# Editing a minibinder against E. coli NudC

NudC is an Escherichia coli enzyme that removes NAD caps from RNA, and the target here was its Nudix hydrolase domain. The site combines a hydrophobic patch, a cluster of glutamates and several surrounding loops.

Target sequence: PQIAPCIIVAIRRDDSILLAQHTRHRNGVHTVLAGFVEVGETLEQAVAREVMEESGIKVKNLRYVTSQPWPFPQSLMTAFMAEYDSGDIVIDPKELLEANWYRYDDLPLLPPPGTVARRLIEDT

Starting minibinder, 76 residues: SPAEEFVSAFSTRSFLRLMRRLKREYVAQGDIEGLKMSIHYLRILQEMDRDVPDQLRRVEEVIREVEAALREVEAQ

Here is the predicted structure of the unmutated complex.
Amino acid sequence: PQIAPCIIVAIRRDDSILLAQHTRHRNGVHTVLAGFVEVGETLEQAVAREVMEESGIKVKNLRYVTSQPWPFPQSLMTAFMAEYDSGDIVIDPKELLEANWYRYDDLPLLPPPGTVARRLIEDT
Amino acid sequence: SPAEEFVSAFSTRSFLRLMRRLKREYVAQGDIEGLKMSIHYLRILQEMDRDVPDQLRRVEEVIREVEAALREVEAQ
Repeated sequence: PQIAPCIIVAIRRDDSILLAQHTRHRNGVHTVLAGFVEVGETLEQAVAREVMEESGIKVKNLRYVTSQPWPFPQSLMTAFMAEYDSGDIVIDPKELLEANWYRYDDLPLLPPPGTVARRLIEDT
Repeated sequence: SPAEEFVSAFSTRSFLRLMRRLKREYVAQGDIEGLKMSIHYLRILQEMDRDVPDQLRRVEEVIREVEAALREVEAQ
């Protein structure tokens, strides 16, 4: 069990993207959602579970974008775009300060260029 | 750093869930280096969550669990 697969997913709705601010990101950085694949899950199932757990919404039409290996923990990060399907945003305030739909022409502070998160946000 | 970049992508809950799973696997394998590296990454998360008391408490609990596991494996 040397490789821990994980997912990172950007969620689009019309001209907007779902972005969240983790409680630790007091500087205002907003990012996309990520999580690890659990035993017995496909990548798609992990996306659905993490998105539901962190944001309360359902998604559809997943599209693989890229992957990023990490040396420790030995992980394979798989990056997806997804489309909003249904539900209202419900967050866990222990994990997130806020989450909202941000229009692409009015984005908050983003992760650094070169990160997978930034690539997903900039993917058209 | 790359370690900080990786850790920062995940919620505290998600990262701690992984660390508990890896602890069980490293203990089963007697993998001392895996346990030590896990503690290093948990310390990174600890610093990131320093100003979030509920999260910090959760991180410190897992650090203690992994440290105890490391001591037990080292004693074998």

At the start, binder F6 and F10 lay against the patch around target F36 and M77. Binder S11, R13, S14 and R17 faced the acidic cluster, which includes target E50, E53, E54 and E95. Every structure and outcome below was computed, so the effects on binding are plausible estimates rather than measurements.

Each candidate was made from the running best, initially the starting design, and edited positions always belong to the binder.

## 1. Positions 11, 26 and 49

The first candidate combined S to H at position 11, Y to W at position 26 and D to W at position 49, and it ranked far lower. Binder H11 touched target E54 without the serine's hydrogen bond, and W49 replaced a salt bridge to target R24 with packing. Binder W26 still met target F72. The lost polar pairings may explain the drop, though no edit was isolated.

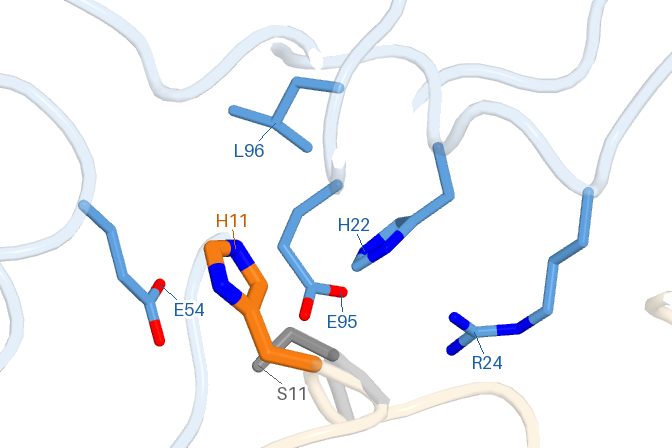
S to H at position 11, with the old side chain gray, the new one orange and target residues, including E54 and E95, blue. Each close-up shows one of several predicted models, with close polar atoms joined by dashes; some don't hold up in repeat predictions, and the text doesn't count them.

## 2. Positions 11, 29 and 49

Predicted binding was far weaker with S to D at position 11, Q to V at position 29 and D to S at position 49. The binder could not be placed reliably, leaving its new contacts unknown. An acid beside target E54 and the removal of target R24's salt-bridge partner are plausible causes.

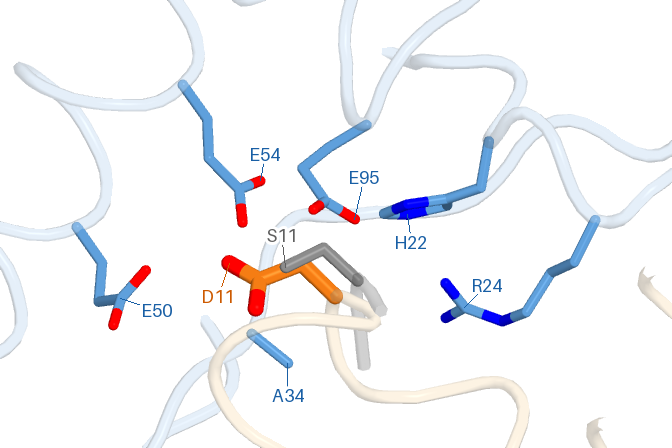
S to D at position 11, with target E50, E54 and E95.

## 3. Position 41

Y to V at position 41 was predicted to be neutral and was not kept. On the binder's third helix, valine lost the tyrosine's hydrogen bond to the backbone of target F72 but still rested against target F72 and P73. That bond appears dispensable.

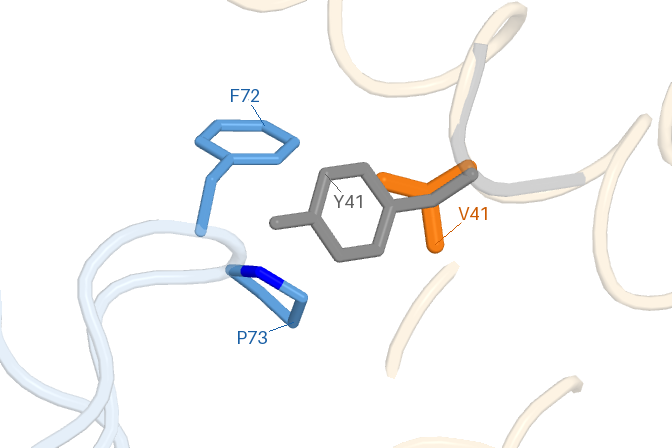
Y to V at position 41, with target F72 and P73.

## 4. Positions 22, 38 and 55

Together, L to T at position 22, S to L at position 38 and Q to W at position 55 had a strongly negative predicted effect. Binder T22 gave up the leucine's contact with target P73, and L38 found no lasting partner. Binder W55 lay against target K94 and E95 but lost the hydrogen bond to E95. Any of these could have contributed.

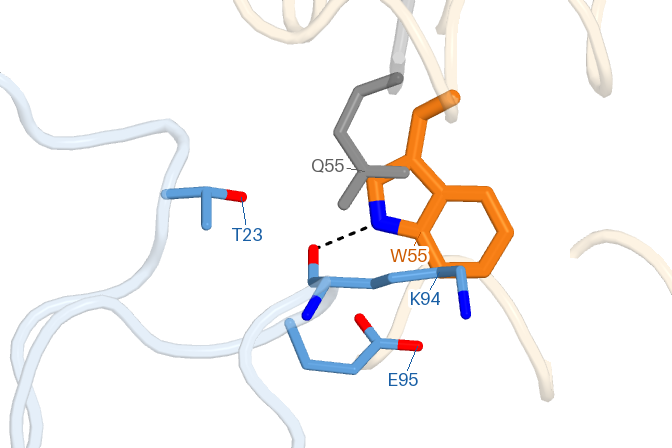
Q to W at position 55, with target T23, K94 and E95.

## 5. Position 55

Q to S at position 55 ranked higher and became the running best. On the fourth helix, glutamine had hydrogen-bonded to target E95 and the backbone of target K94, whereas serine only grazed the target. Binder R58 took up the bond to that backbone. The shorter side chain may have made room for it, but the contacts do not clearly explain the gain.

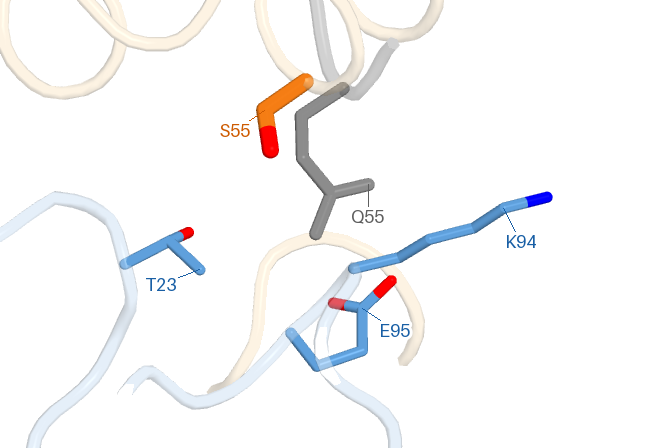
Q to S at position 55, with target T23, K94 and E95.

## 6. Positions 5, 10 and 52

E to F at position 5, F to D at position 10 and V to D at position 52 were predicted to impair binding severely. No dependable arrangement of the complex emerged. Binder F10 had nestled among target C6, A34, G35, F36 and M77. Burying a charge there would be costly, making that edit the likeliest culprit, though it was not tested alone.

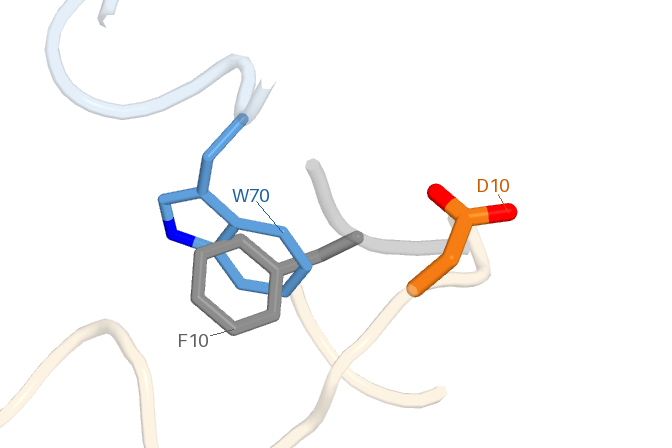
F to D at position 10, with the old binder overlaid on the new pose and target W70 drawn.

## 7. Position 11

On its own, S to D at position 11 was predicted to be deleterious. The serine's hydrogen bond to target E54 gave way to a negative charge near target E54 and E95, and binder R17 lost its salt bridges to target E38 and E53. Repulsion probably unsettled this part of the interface.

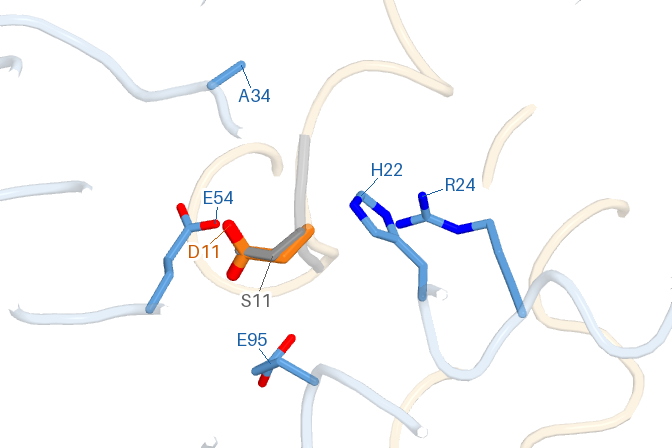
S to D at position 11, with target R24, E54 and E95.

## 8. Positions 11 and 52

The candidate with S to R at position 11 and V to T at position 52 ranked lower. Binder R11 formed salt bridges with target E50, E53 and E54, and T52 hydrogen-bonded to the backbone of target T23. However, the backbones of binder T12 and R13 lost their bonds to target E95. Complementary charge may not make up for extra bulk in the loop around position 11.

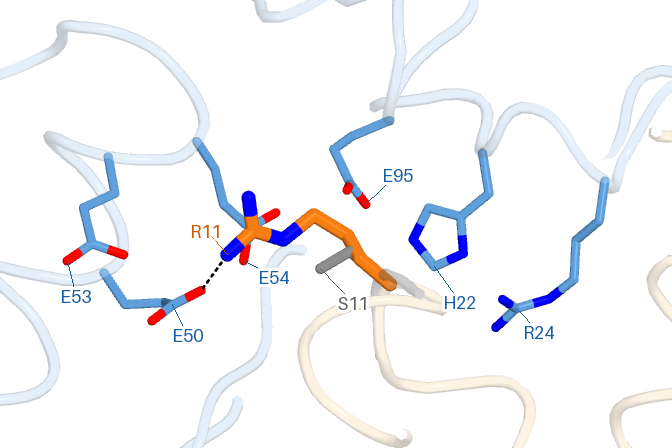
S to R at position 11, with target E50, E53 and E54.

## 9. Positions 11 and 19

Pairing S to R at position 11 with M to W at position 19 made predicted binding much weaker. The arginine again reached the glutamates but also approached positively charged target R49. Binder W19 added packing against target F72 and P73, while F6 lost target M77. Every replacement for S11 came in a lower-ranked candidate, suggesting that a small, neutral residue suits this spot.

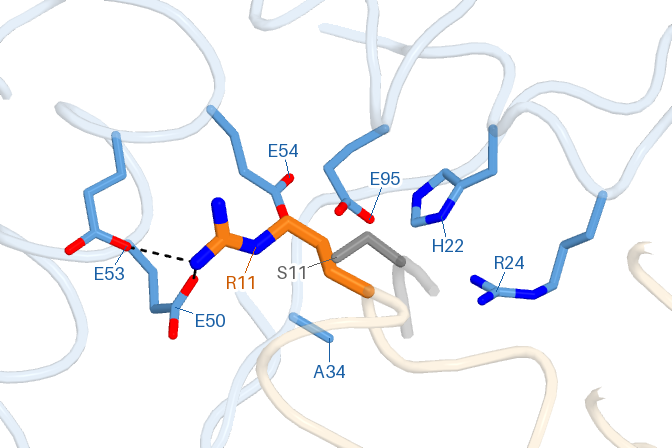
S to R at position 11, with target E50, E53, E54 and E95.

## 10. Positions 37 and 52

With M to F at position 37 and V to Y at position 52, the design ranked far lower. Binder F37 stayed on target F72, but Y26 lost its contact there and Y41 lost its hydrogen bond. Binder Y52 kept target T23 and reached target P93 and K94. The larger rings may have displaced their neighbors, although the contacts hardly explain so large a fall.

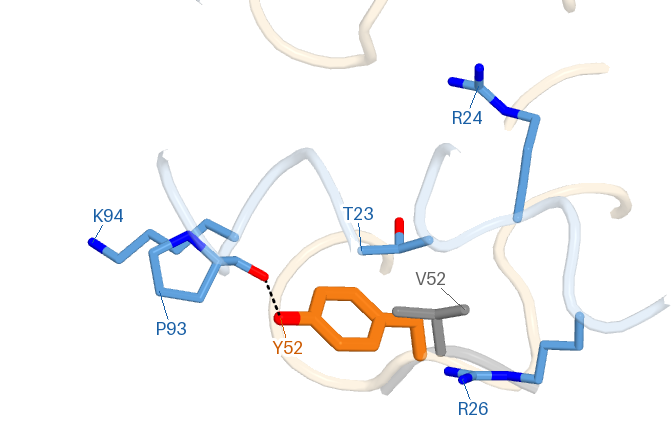
V to Y at position 52, with target T23, P93 and K94.

## 11. Positions 5 and 12

The predicted effect of E to N at position 5 plus T to W at position 12 was strongly negative. Binder N5 no longer touched target W70, and W12 leaned on target R24 without the threonine's hydrogen bond. Binder F6 and F10 also lost some hydrophobic contacts, so the disturbance seems to have spread to the center of the interface.

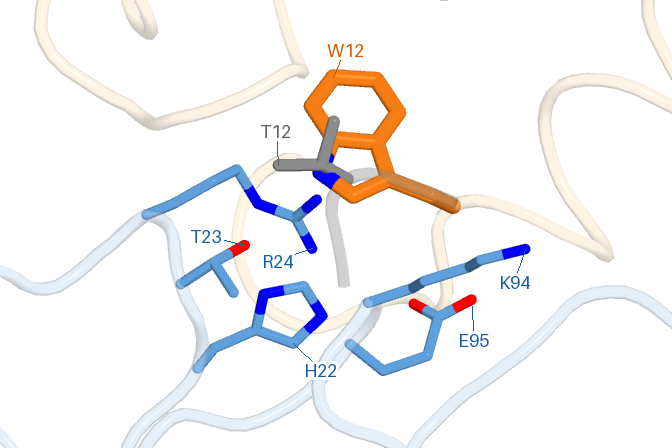
T to W at position 12, with target R24 and E95.

## 12. Positions 9 and 41

A to S at position 9 and Y to F at position 41 left the ranking about the same, and neither was carried forward. Like alanine, serine only brushed target H22, A34 and M77. Binder F41 sat against target F72 and P73 without a hydrogen bond, again suggesting that the tyrosine hydroxyl added little.

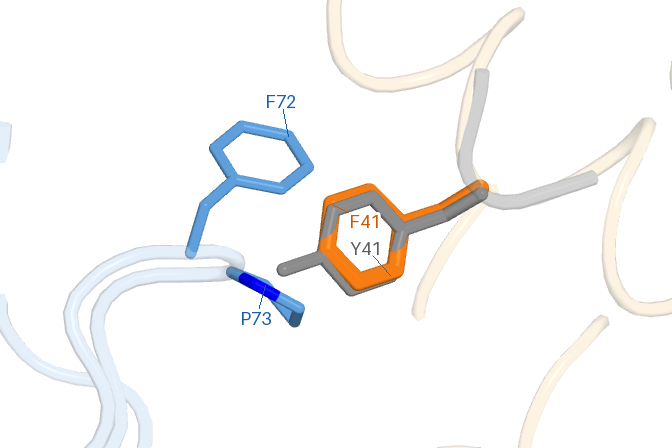
Y to F at position 41, with target F72 and P73.

## 13. Positions 2 and 5

P to H at position 2 with E to I at position 5 was predicted to impair binding. Both new side chains on the first helix touched target W70, but position 5 lost target T115 and binder F6 lost target M77. All candidates that replaced binder E5 ranked lower, which hints at a preference for glutamate, though each carried other edits.

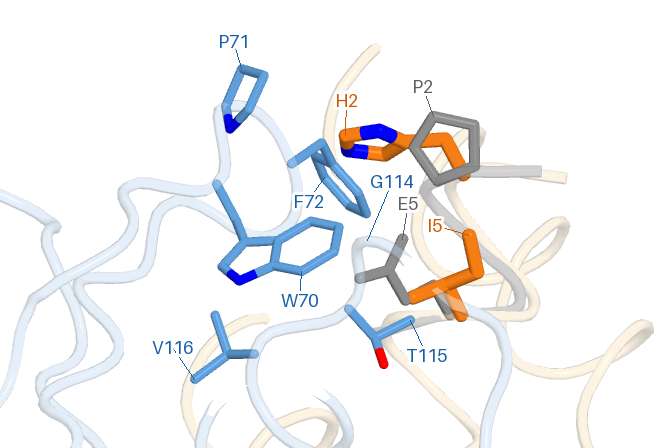
P to H at position 2 and E to I at position 5, with target W70 and T115.

## 14. Position 14

Predicted binding was essentially unchanged by S to L at position 14, so the running best stood. Leucine gained packing against target F36, while binder S11 lost its hydrogen bond to target E54, and binder T12 and R13 lost their backbone bonds to target E95. The gains and losses may have cancelled.

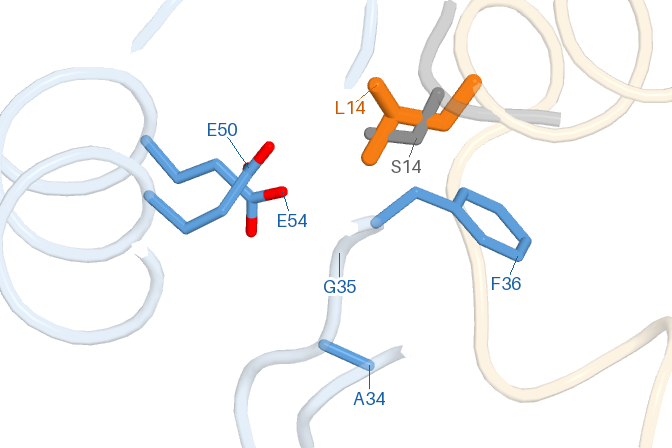
S to L at position 14, with target F36, E50 and E54.

## 15. Position 58

R to E at position 58 ranked lower. Arginine had formed a salt bridge with target E95 and a hydrogen bond to the backbone of target K94, whereas glutamate made no consistent contact. Because this edit came alone, it is good evidence that arginine suits this end of the interface, probably through its charge and reach.

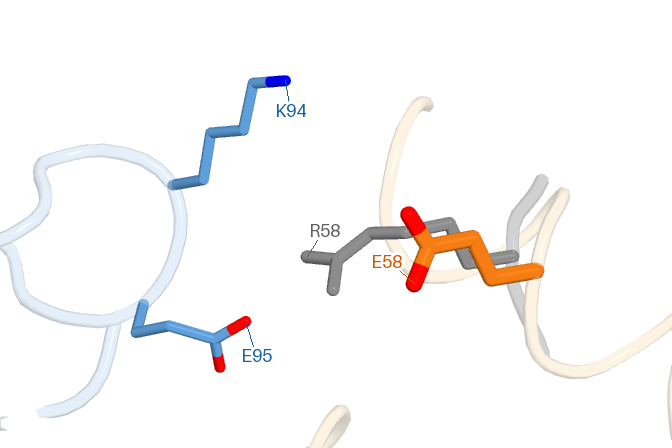
R to E at position 58, with target K94 and E95.

## 16. Positions 2, 9 and 18

P to R at position 2, A to H at position 9 and L to F at position 18 were jointly predicted to improve binding, giving a new running best. Binder H9 reached target I8, W70 and M77, apparently filling space that alanine had left open. Binder R2 settled against target W70, and F18 extended from target F36 to A4 and P73. Broader packing probably helped, but no single edit can take the credit.

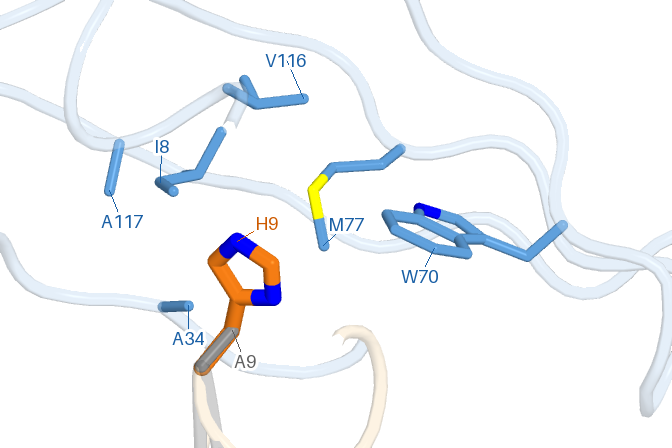
A to H at position 9, with target I8, W70 and M77.

## 17. Positions 8, 13 and 25

The combination of S to N at position 8, R to D at position 13 and E to Q at position 25 was predicted to be neutral and was set aside. Binder D13 lost the arginine's salt bridges to target E54 and D92 and sat near the like charge of target E95. New hydrogen bonds from binder N8 to target R24 and H25 may have compensated. Position 25 had no stable contact before or after.

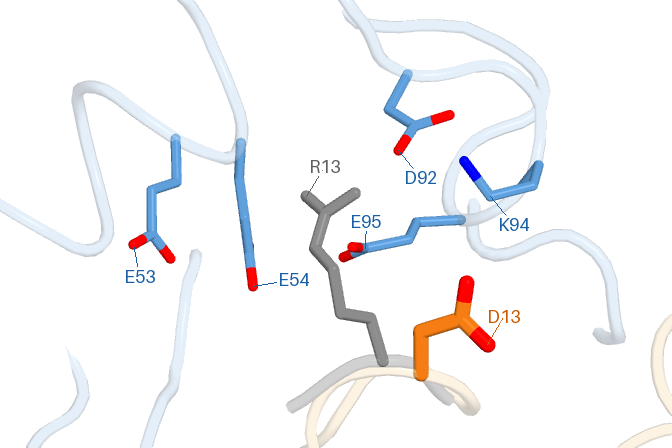
R to D at position 13, with target E54, D92 and E95.

## 18. Positions 9 and 18

H to F at position 9 and F to L at position 18 had a slightly positive predicted effect, and this candidate became the running best. Binder F9 kept the histidine's contacts and added target V116 and A117, while the restored L18 lost target A4. A nonpolar ring plausibly suits the pocket around position 9, though the two edits were not separated.

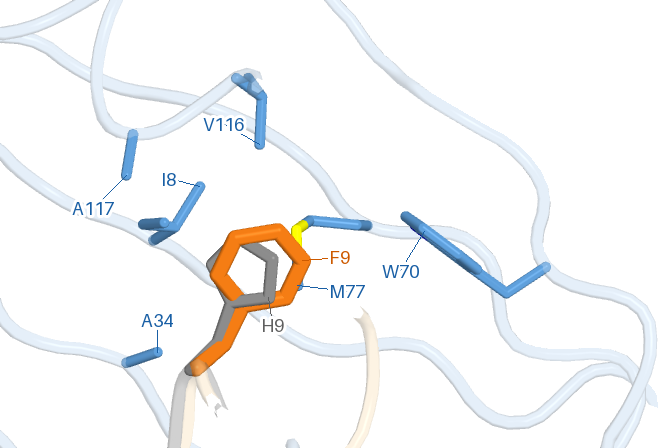
H to F at position 9, with target I8, W70, M77, V116 and A117.

## 19. Positions 18, 51 and 58

Predicted binding was weaker after L to F at position 18, D to E at position 51 and R to E at position 58. Binder F18 regained target A4, but position 51 lost its backbone hydrogen bond to target R26. Binder E58 faced target E95 with a like charge in place of a salt bridge. That reversal had already ranked lower alone, so it probably contributed.

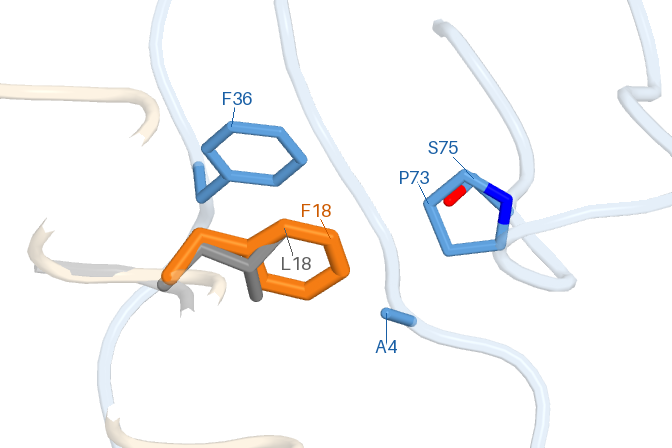
L to F at position 18, with target A4, F36 and P73.

## The final design

Candidate 18 was the best overall. It ranked far higher than the start, with a confidently predicted interface, and carried P to R at position 2, A to F at position 9 and Q to S at position 55.

Final sequence: SRAEEFVSFFSTRSFLRLMRRLKREYVAQGDIEGLKMSIHYLRILQEMDRDVPDSLRRVEEVIREVEAALREVEAQ

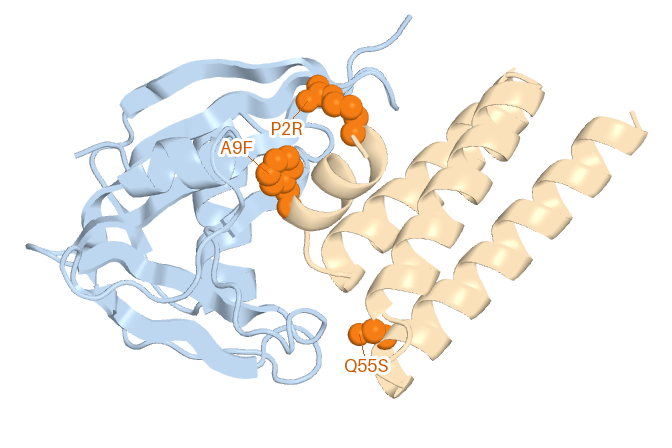
The final complex, with the target pale blue, the binder pale orange and side chains that differ from the start as orange spheres.

## What this target wants from a binder

The predictions favor an aromatic center, with binder F6, F9 and F10 covering the hydrophobic surface around target I8, F36, W70 and M77. A ring at position 9 featured in two improvements, always alongside other edits. The case for F6 rests on contacts alone. Nearby, binder L18 and L22 supply nonpolar packing around target P73, and R2 and E5 lie against target W70.

At the acidic cluster, the predictions favor small polar residues at binder positions 11 and 12, and arginine at position 58 to pair with target E95. Serine was preferred to glutamine at position 55. Other spots were more forgiving: position 41 accepted valine or phenylalanine, and position 14 accepted leucine.

The clearest things to avoid are acids at positions 11 and 58. Combined edits also argue against a charge at position 10, bulky side chains at positions 11, 12 and 52, and replacing binder E5. Added contacts did not guarantee stronger predicted binding, so an edit is best judged together with what its neighbors lose.